# Fitting a nanobody to ribonuclease VapC

The starting design was a nanobody that lay across a largely helical face of ribonuclease VapC from Hyphomicrobiales, touching it with all three CDR loops. The structures and binding effects described here were computed, not measured, and may be mistaken.

Target sequence: MIALDTSAIVAIAMEEAEGDLFEEIVVARSAIVAPPTLLEARMVLTARVPDFAPRFLDNLVGWPSVTVVPFTLDMYRAASDAFLRFGKGRGHRAQLNFGDCLAYAVARTHAAPLLFKGDDFVHTDIEPAHETRA

Starting nanobody: DVQLVESGGGLVQAGGSLRLSCAASGFTFSKSWMYWGRQAPGKGREWVSDIGKFGVNKYYASSVKGRFTISRDNAKNTLYLQMNNLKPEDTALYYCVKLAYDSEGEPIFVWGQGTQVTVSS

Predicted structure:
Amino acid sequence: MIALDTSAIVAIAMEEAEGDLFEEIVVARSAIVAPPTLLEARMVLTARVPDFAPRFLDNLVGWPSVTVVPFTLDMYRAASDAFLRFGKGRGHRAQLNFGDCLAYAVARTHAAPLLFKGDDFVHTDIEPAHETRA
Amino acid sequence: DVQLVESGGGLVQAGGSLRLSCAASGFTFSKSWMYWGRQAPGKGREWVSDIGKFGVNKYYASSVKGRFTISRDNAKNTLYLQMNNLKPEDTALYYCVKLAYDSEGEPIFVWGQGTQVTVSS
Repeated sequence: MIALDTSAIVAIAMEEAEGDLFEEIVVARSAIVAPPTLLEARMVLTARVPDFAPRFLDNLVGWPSVTVVPFTLDMYRAASDAFLRFGKGRGHRAQLNFGDCLAYAVARTHAAPLLFKGDDFVHTDIEPAHETRA
Repeated sequence: DVQLVESGGGLVQAGGSLRLSCAASGFTFSKSWMYWGRQAPGKGREWVSDIGKFGVNKYYASSVKGRFTISRDNAKNTLYLQMNNLKPEDTALYYCVKLAYDSEGEPIFVWGQGTQVTVSS
């Protein structure tokens, strides 16, 4: 079981280079996602493919390999700690933005590796769900 | 160039079945999400069903769920739609659809020529 970051959802939806591998991982390992991450993904997709964005997110939550989990107070505490340790402007190599901290919290509280694109989480203590580049 | 050629449409009585096919070329079919769409007379286009690259993740419009089944054969570059228990409301031109990018890098959906399905009561 893995947790999804917004960047992974967008990569699958937009058929980016990483999207093939990311979809394979979601099918093989199953995934969890919380509503704030779904909302962020919807906002990103609406900027590019406005007529498709709501359909894709409605599809995603119905995938047999995807489970929607609530965003809890414990996740708020984990996200707050992630912001203080890894947040943008906090002097750490990781530059986690608001959405990153929320996805981190879901992964951390469920003891799940995180599926993400790019480098922001590479320098945190979260386990990647896929092979990352340095 | 993306090419999508639909077939298998026809005239069928209510309660009947049809199987639509879409022959795809001009892109890596096995790395693409594929979709079925339709357009009823005098109405706008609507999405019918979606299928992921591996044939596992599937979606259906509420109006067709339980009656239609999407599938794909990546070895044959072919998308399918099995339509059972057809209703007059399913009468439409049915299209195979794919996300593509234009020369400016902007996302567009490419729709095929369509295959007509007519359901008589």

With each chain numbered sequentially, the site had an acidic patch (Glu15, Asp20, Glu23, Glu24), a nonpolar patch (Met14, Val49, Phe52) and a mixed stretch including Arg55, Asn59 and Trp63. Binder Trp33, Lys53, Phe54 and Lys98 met the acidic patch, while Tyr35, Leu99, Pro107 and Phe109 covered the nonpolar one. CDR2 residues Asp50, Asn57 and Tyr59 faced the mixed stretch.

## 1. Ser32Gly

Ser32 in CDR1 only grazed target Glu15. Replacing it with glycine left the ranking about the same, and the parent sequence was kept. Glycine remained marginal to Glu15. Elsewhere, binder Phe54 reached target Val27 and binder Lys53 lost its salt bridge to Glu23, shifts that may have offset each other.

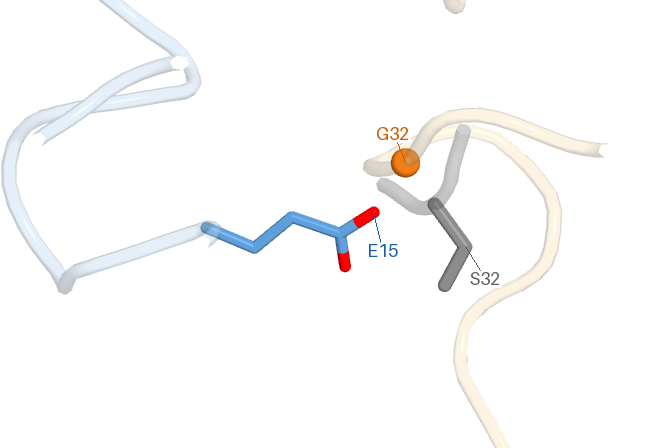
Ser32Gly beside target Glu15, with the old side chain in gray, the new residue in orange and the target in blue. Each close-up shows one of several predicted models, with close polar atoms joined by dashes; a bond that most other predictions lack is treated as absent in the text.

## 2. Lys31Arg

Lys31 in CDR1 lay just within reach of target Glu15 and Asp20. Arginine was computed to be roughly neutral and was not adopted. It formed a salt bridge with Asp20, but such pairs often repay little more than the cost of displacing water.

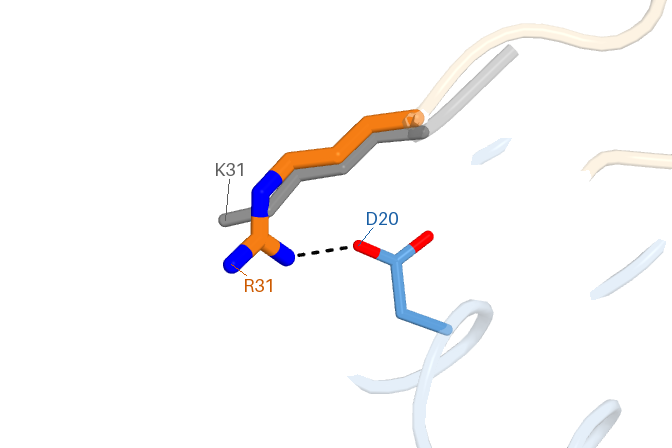
Lys31Arg beside target Asp20.

## 3. Leu99Met

Leu99 in CDR3 rested against target Met14. The methionine variant ranked better and became the parent sequence. Met99 kept that contact and also reached target Phe52, suggesting that a longer, unbranched side chain fitted the nonpolar patch more fully.

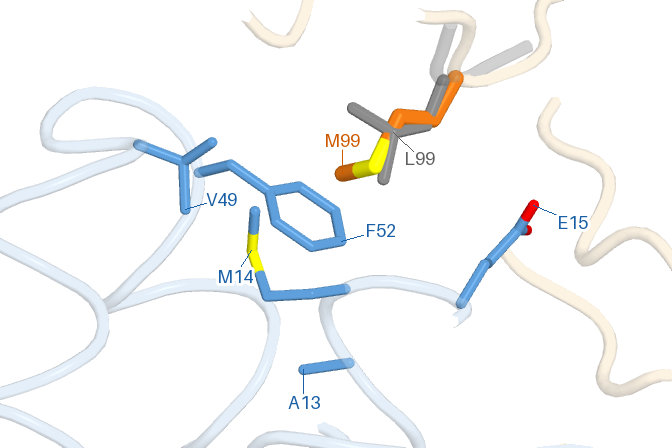
Leu99Met among target Met14, Val49 and Phe52.

## 4. Tyr35Trp

Tyr35 in CDR1 leaned on target Phe52. Tryptophan was expected to reduce affinity sharply and was discarded. No reliable binding arrangement emerged, perhaps because the double ring was too large for the space.

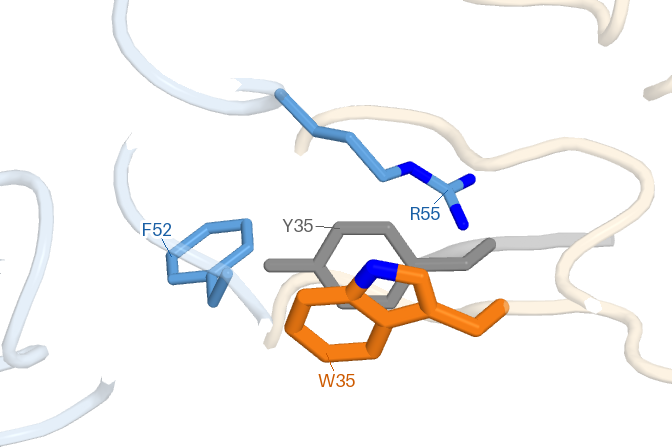
Tyr35Trp near target Phe52 and Arg55.

## 5. Lys53Arg

In the current parent sequence, CDR2 Lys53 touched target Asp20 and Glu23, with a salt bridge to the former and a backbone hydrogen bond to the latter. Arginine was computed to be favorable and was carried forward. The salt bridge moved to Glu23, and Arg53 also met target Gly19 and hydrogen-bonded to the backbone of Ile12. Its broad guanidinium group may have suited this polar site better than lysine's compact charge.

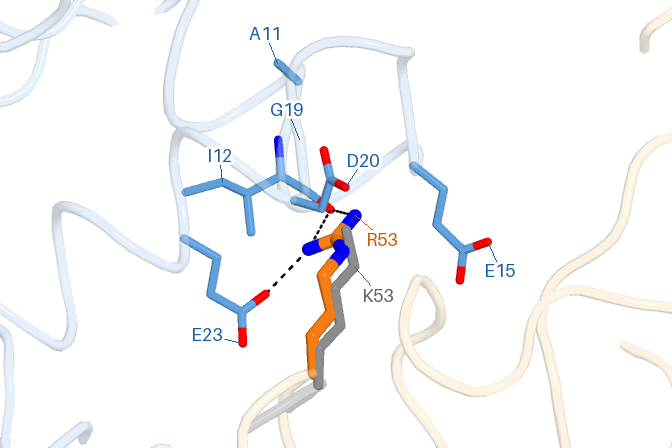
Lys53Arg among target Ile12, Gly19, Asp20 and Glu23.

## 6. Asp50Val

Asp50 in CDR2 made a salt bridge with target Arg55 and a hydrogen bond with Asn59. With valine, the design ranked far worse and was dropped. The complex could not be modelled with confidence, plausibly because valine offered neither target residue a polar partner.

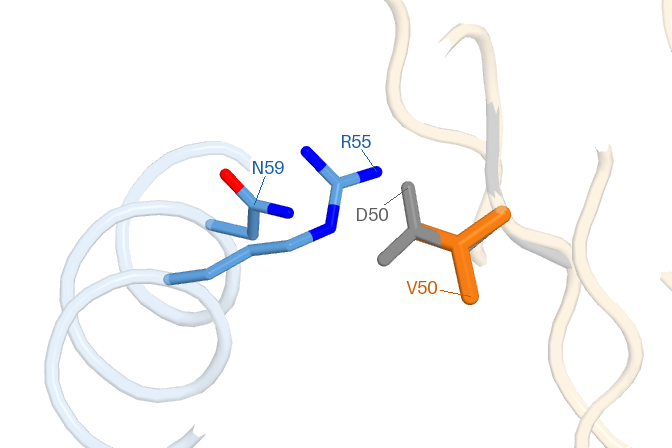
Asp50Val laid onto the earlier design's pose, beside target Arg55 and Asn59.

## 7. Ser32His

Binder Ser32 still had only a glancing contact with target Glu15. Histidine was expected to leave affinity essentially unchanged, so serine stayed. His32 lay against Glu15 and hydrogen-bonded to it, but binder Lys98 lost its salt bridge to that glutamate. One partner had apparently replaced another.

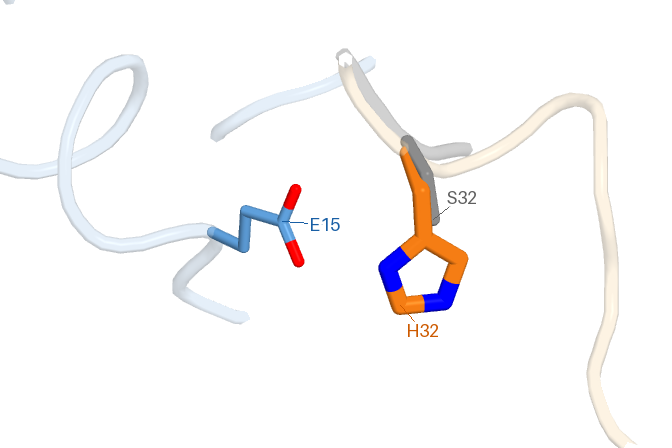
Ser32His beside target Glu15.

## 8. Arg53Ala

Binder Arg53 engaged target Ile12, Gly19, Asp20 and Glu23. Trimmed to alanine, the variant ranked about level with the parent sequence, which was retained. Only the backbone hydrogen bond to Glu23 survived at this position, while neighboring Phe54 gained contact with target Asp20. The contacts did not readily explain this tolerance, which suggested that arginine's earlier advantage might partly have come from removing lysine.

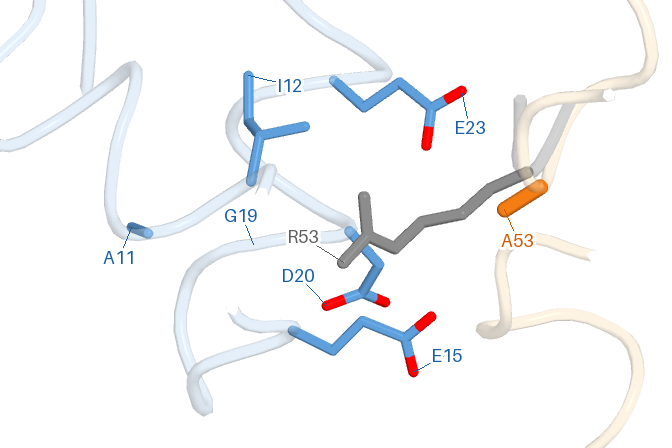
Arg53Ala among target Ile12, Gly19, Asp20 and Glu23.

## 9. Lys31Arg

By this stage, binder Lys31 had its own salt bridge with target Asp20. Arginine again made no clear difference to the ranking and was not kept. It reproduced lysine's contacts, so the two cations appeared interchangeable.

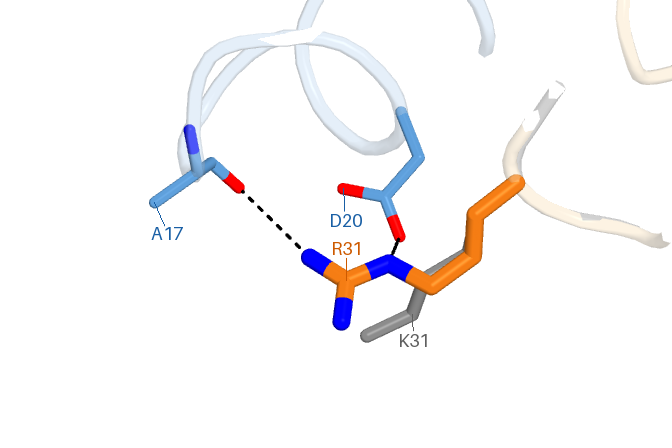
Lys31Arg near target Ala17 and Asp20.

## 10. Met99Asp

Binder Met99 spanned target Met14 and Phe52. Aspartate was computed to be strongly unfavorable, and methionine remained. The variant had no dependable placement on the target, probably because a short, charged side chain was costly to bury against nonpolar residues.

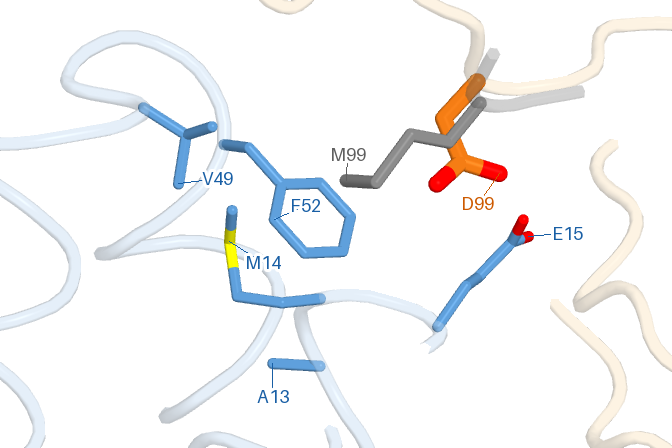
Met99Asp among target Met14, Glu15, Val49 and Phe52.

## 11. Asn57His and Tyr59Phe

In CDR2, Asn57 touched target Trp63 and hydrogen-bonded to Ser65, while Tyr59 lay against target Asn59. Together, the mutations were expected to enhance affinity, and both entered the parent sequence.

His57 preserved asparagine's contacts and added target Pro64, and Phe59 met both Asn59 and Trp63. Binder Trp33 and Arg53 settled against target Phe56 and Ile12, respectively, although binder Asp50 lost its hydrogen bond to Asn59. Closer packing around Trp63 was a plausible cause, but neither mutation was tested alone.

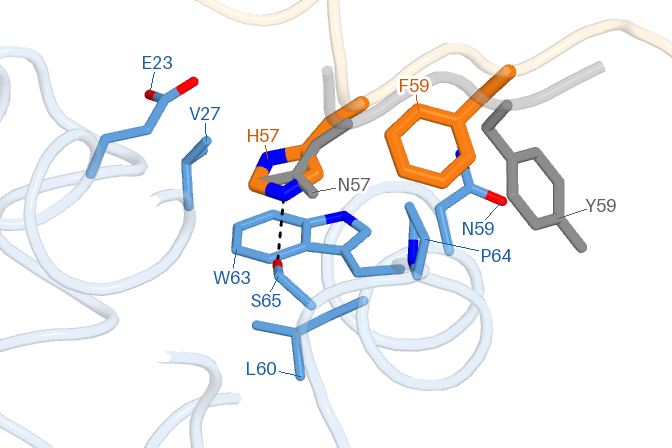
Asn57His and Tyr59Phe near target Asn59, Trp63, Pro64 and Ser65.

## 12. Lys31Ser

Binder Lys31 remained paired with target Asp20. The serine variant ranked much the same and was set aside. Ser31 hydrogen-bonded to Asp20 while binder Arg53 took over the salt bridge, which may have compensated for the missing charge.

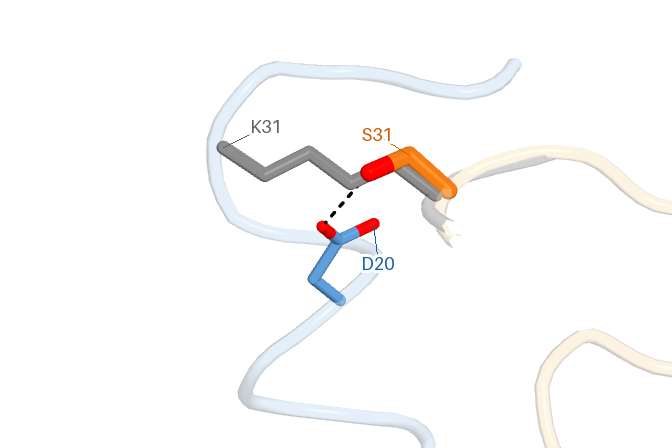
Lys31Ser beside target Asp20.

## 13. Val56Trp

Val56 in CDR2 sat against target Val27. Tryptophan ranked worse, so valine stayed. The much larger side chain found no partner beyond Val27 and presumably added bulk that was awkward to accommodate.

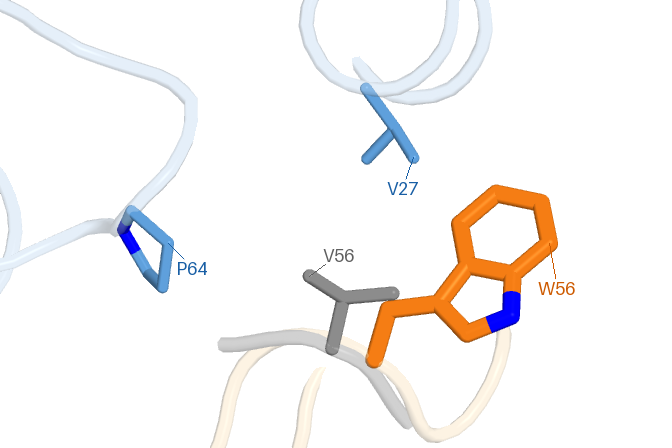
Val56Trp near target Val27 and Pro64.

## 14. Lys31Ser and Phe59Tyr

Binder Lys31 formed a salt bridge with target Asp20, and binder Phe59 touched Asn59 and Trp63. The double mutation was computed to be about neutral and was not adopted. Ser31 and Arg53 again shared Asp20, while Tyr59 exchanged target Trp63 for Arg55. Since Lys31Ser alone was also neutral, either ring seemed acceptable at position 59, hinting that His57 had mattered more in variant 11.

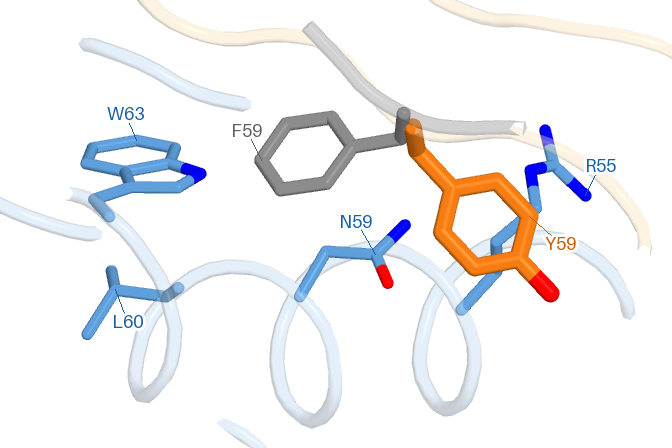
Phe59Tyr near target Arg55, Asn59 and Trp63.

## 15. Trp33Phe

Trp33 in CDR1 hydrogen-bonded to target Glu23 and lay among Glu23, Phe56 and Trp63. Phenylalanine ranked better, giving a new parent sequence. It gave up that hydrogen bond but kept those neighbors, reached target Ile12 and made a backbone hydrogen bond to Glu15.

Binder Asp50 regained its hydrogen bond to Asn59, His57 formed one to Glu23, and Phe54 met Asp20, although Phe59 lost touch with target Trp63. The smaller ring may have let the surrounding loops seat more comfortably.

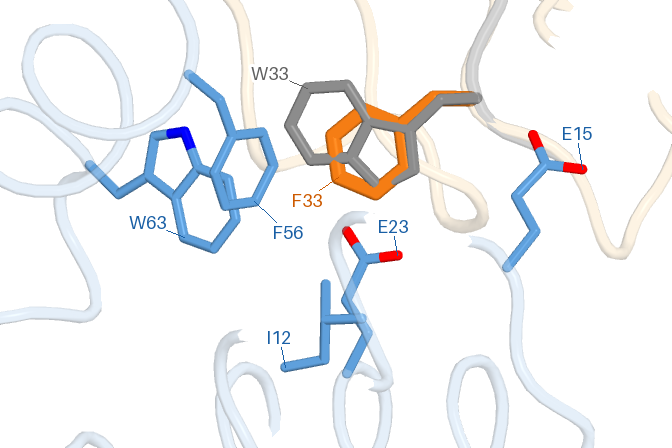
Trp33Phe among target Ile12, Glu15, Glu23, Phe56 and Trp63.

## 16. Asp50Leu

Binder Asp50 once more held both target Arg55 and Asn59. Leucine was expected to reduce affinity greatly and was rejected. As with valine, no trustworthy complex was predicted. Leucine resembles aspartate in shape, which pointed to the lost carboxylate as the likely cause.

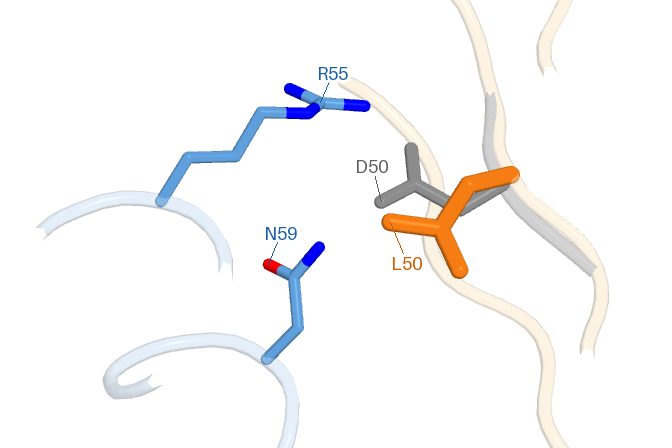
Asp50Leu laid onto the earlier design's pose, beside target Arg55 and Asn59.

## 17. Phe109Ser

Phe109 in CDR3 rested against the ring of target Phe52. Serine was computed to be highly unfavorable and was not kept. It scarcely reached Phe52, and although binder Trp47 gained contact there, binder Gly105 and Pro107 both lost their hold on target Arg48. The phenylalanine had probably helped to position CDR3 as well as covering nonpolar surface.

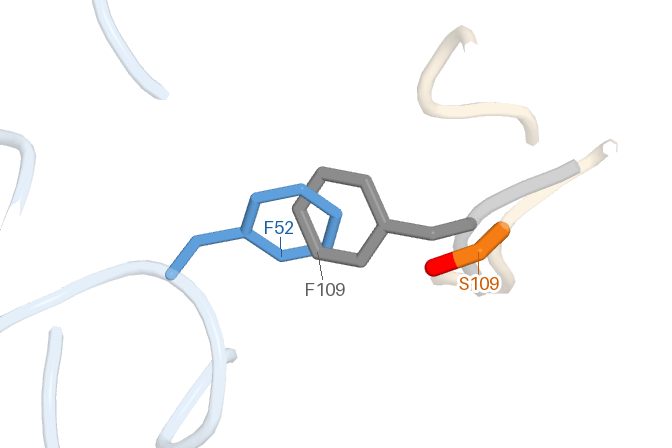
Phe109Ser beside target Phe52.

## The resulting design and what the target wants

The best design was variant 15, carrying Trp33Phe, Lys53Arg, Asn57His, Tyr59Phe and Leu99Met. It ranked far better than the start, and its interface was predicted with confidence.

Final nanobody: DVQLVESGGGLVQAGGSLRLSCAASGFTFSKSFMYWGRQAPGKGREWVSDIGRFGVHKFYASSVKGRFTISRDNAKNTLYLQMNNLKPEDTALYYCVKMAYDSEGEPIFVWGQGTQVTVSS

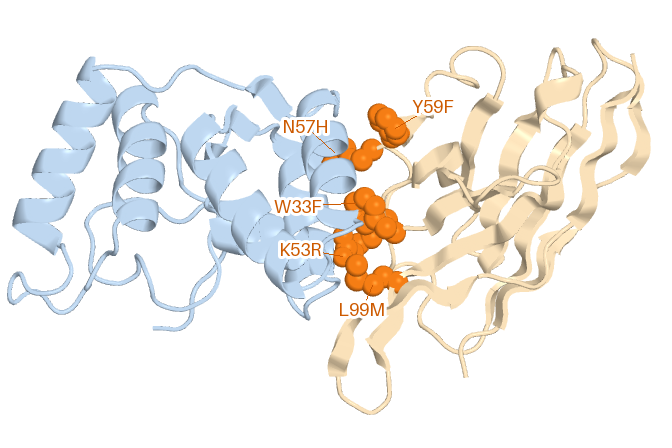
The final complex, with the target in pale blue, the binder in pale orange and the side chains that differ from the start as orange spheres.

The predictions favored nonpolar cover for target Met14 and Phe52, supplied by binder Tyr35, a flexible Met99 and an aromatic Phe109, together with a carboxylate at binder position 50 facing Arg55 and Asn59. Around target Trp63, they favored phenylalanine at binder position 33 and histidine at 57, accompanied by phenylalanine or tyrosine at 59.

The acidic patch was more permissive. Arginine outranked lysine at binder position 53, yet alanine did about as well, and new polar contacts from positions 31 and 32 brought no predicted gain. The changes to avoid, by these predictions, were tryptophan at 35 or 56, an aliphatic side chain at 50, an acidic one at 99 and a small polar one at 109.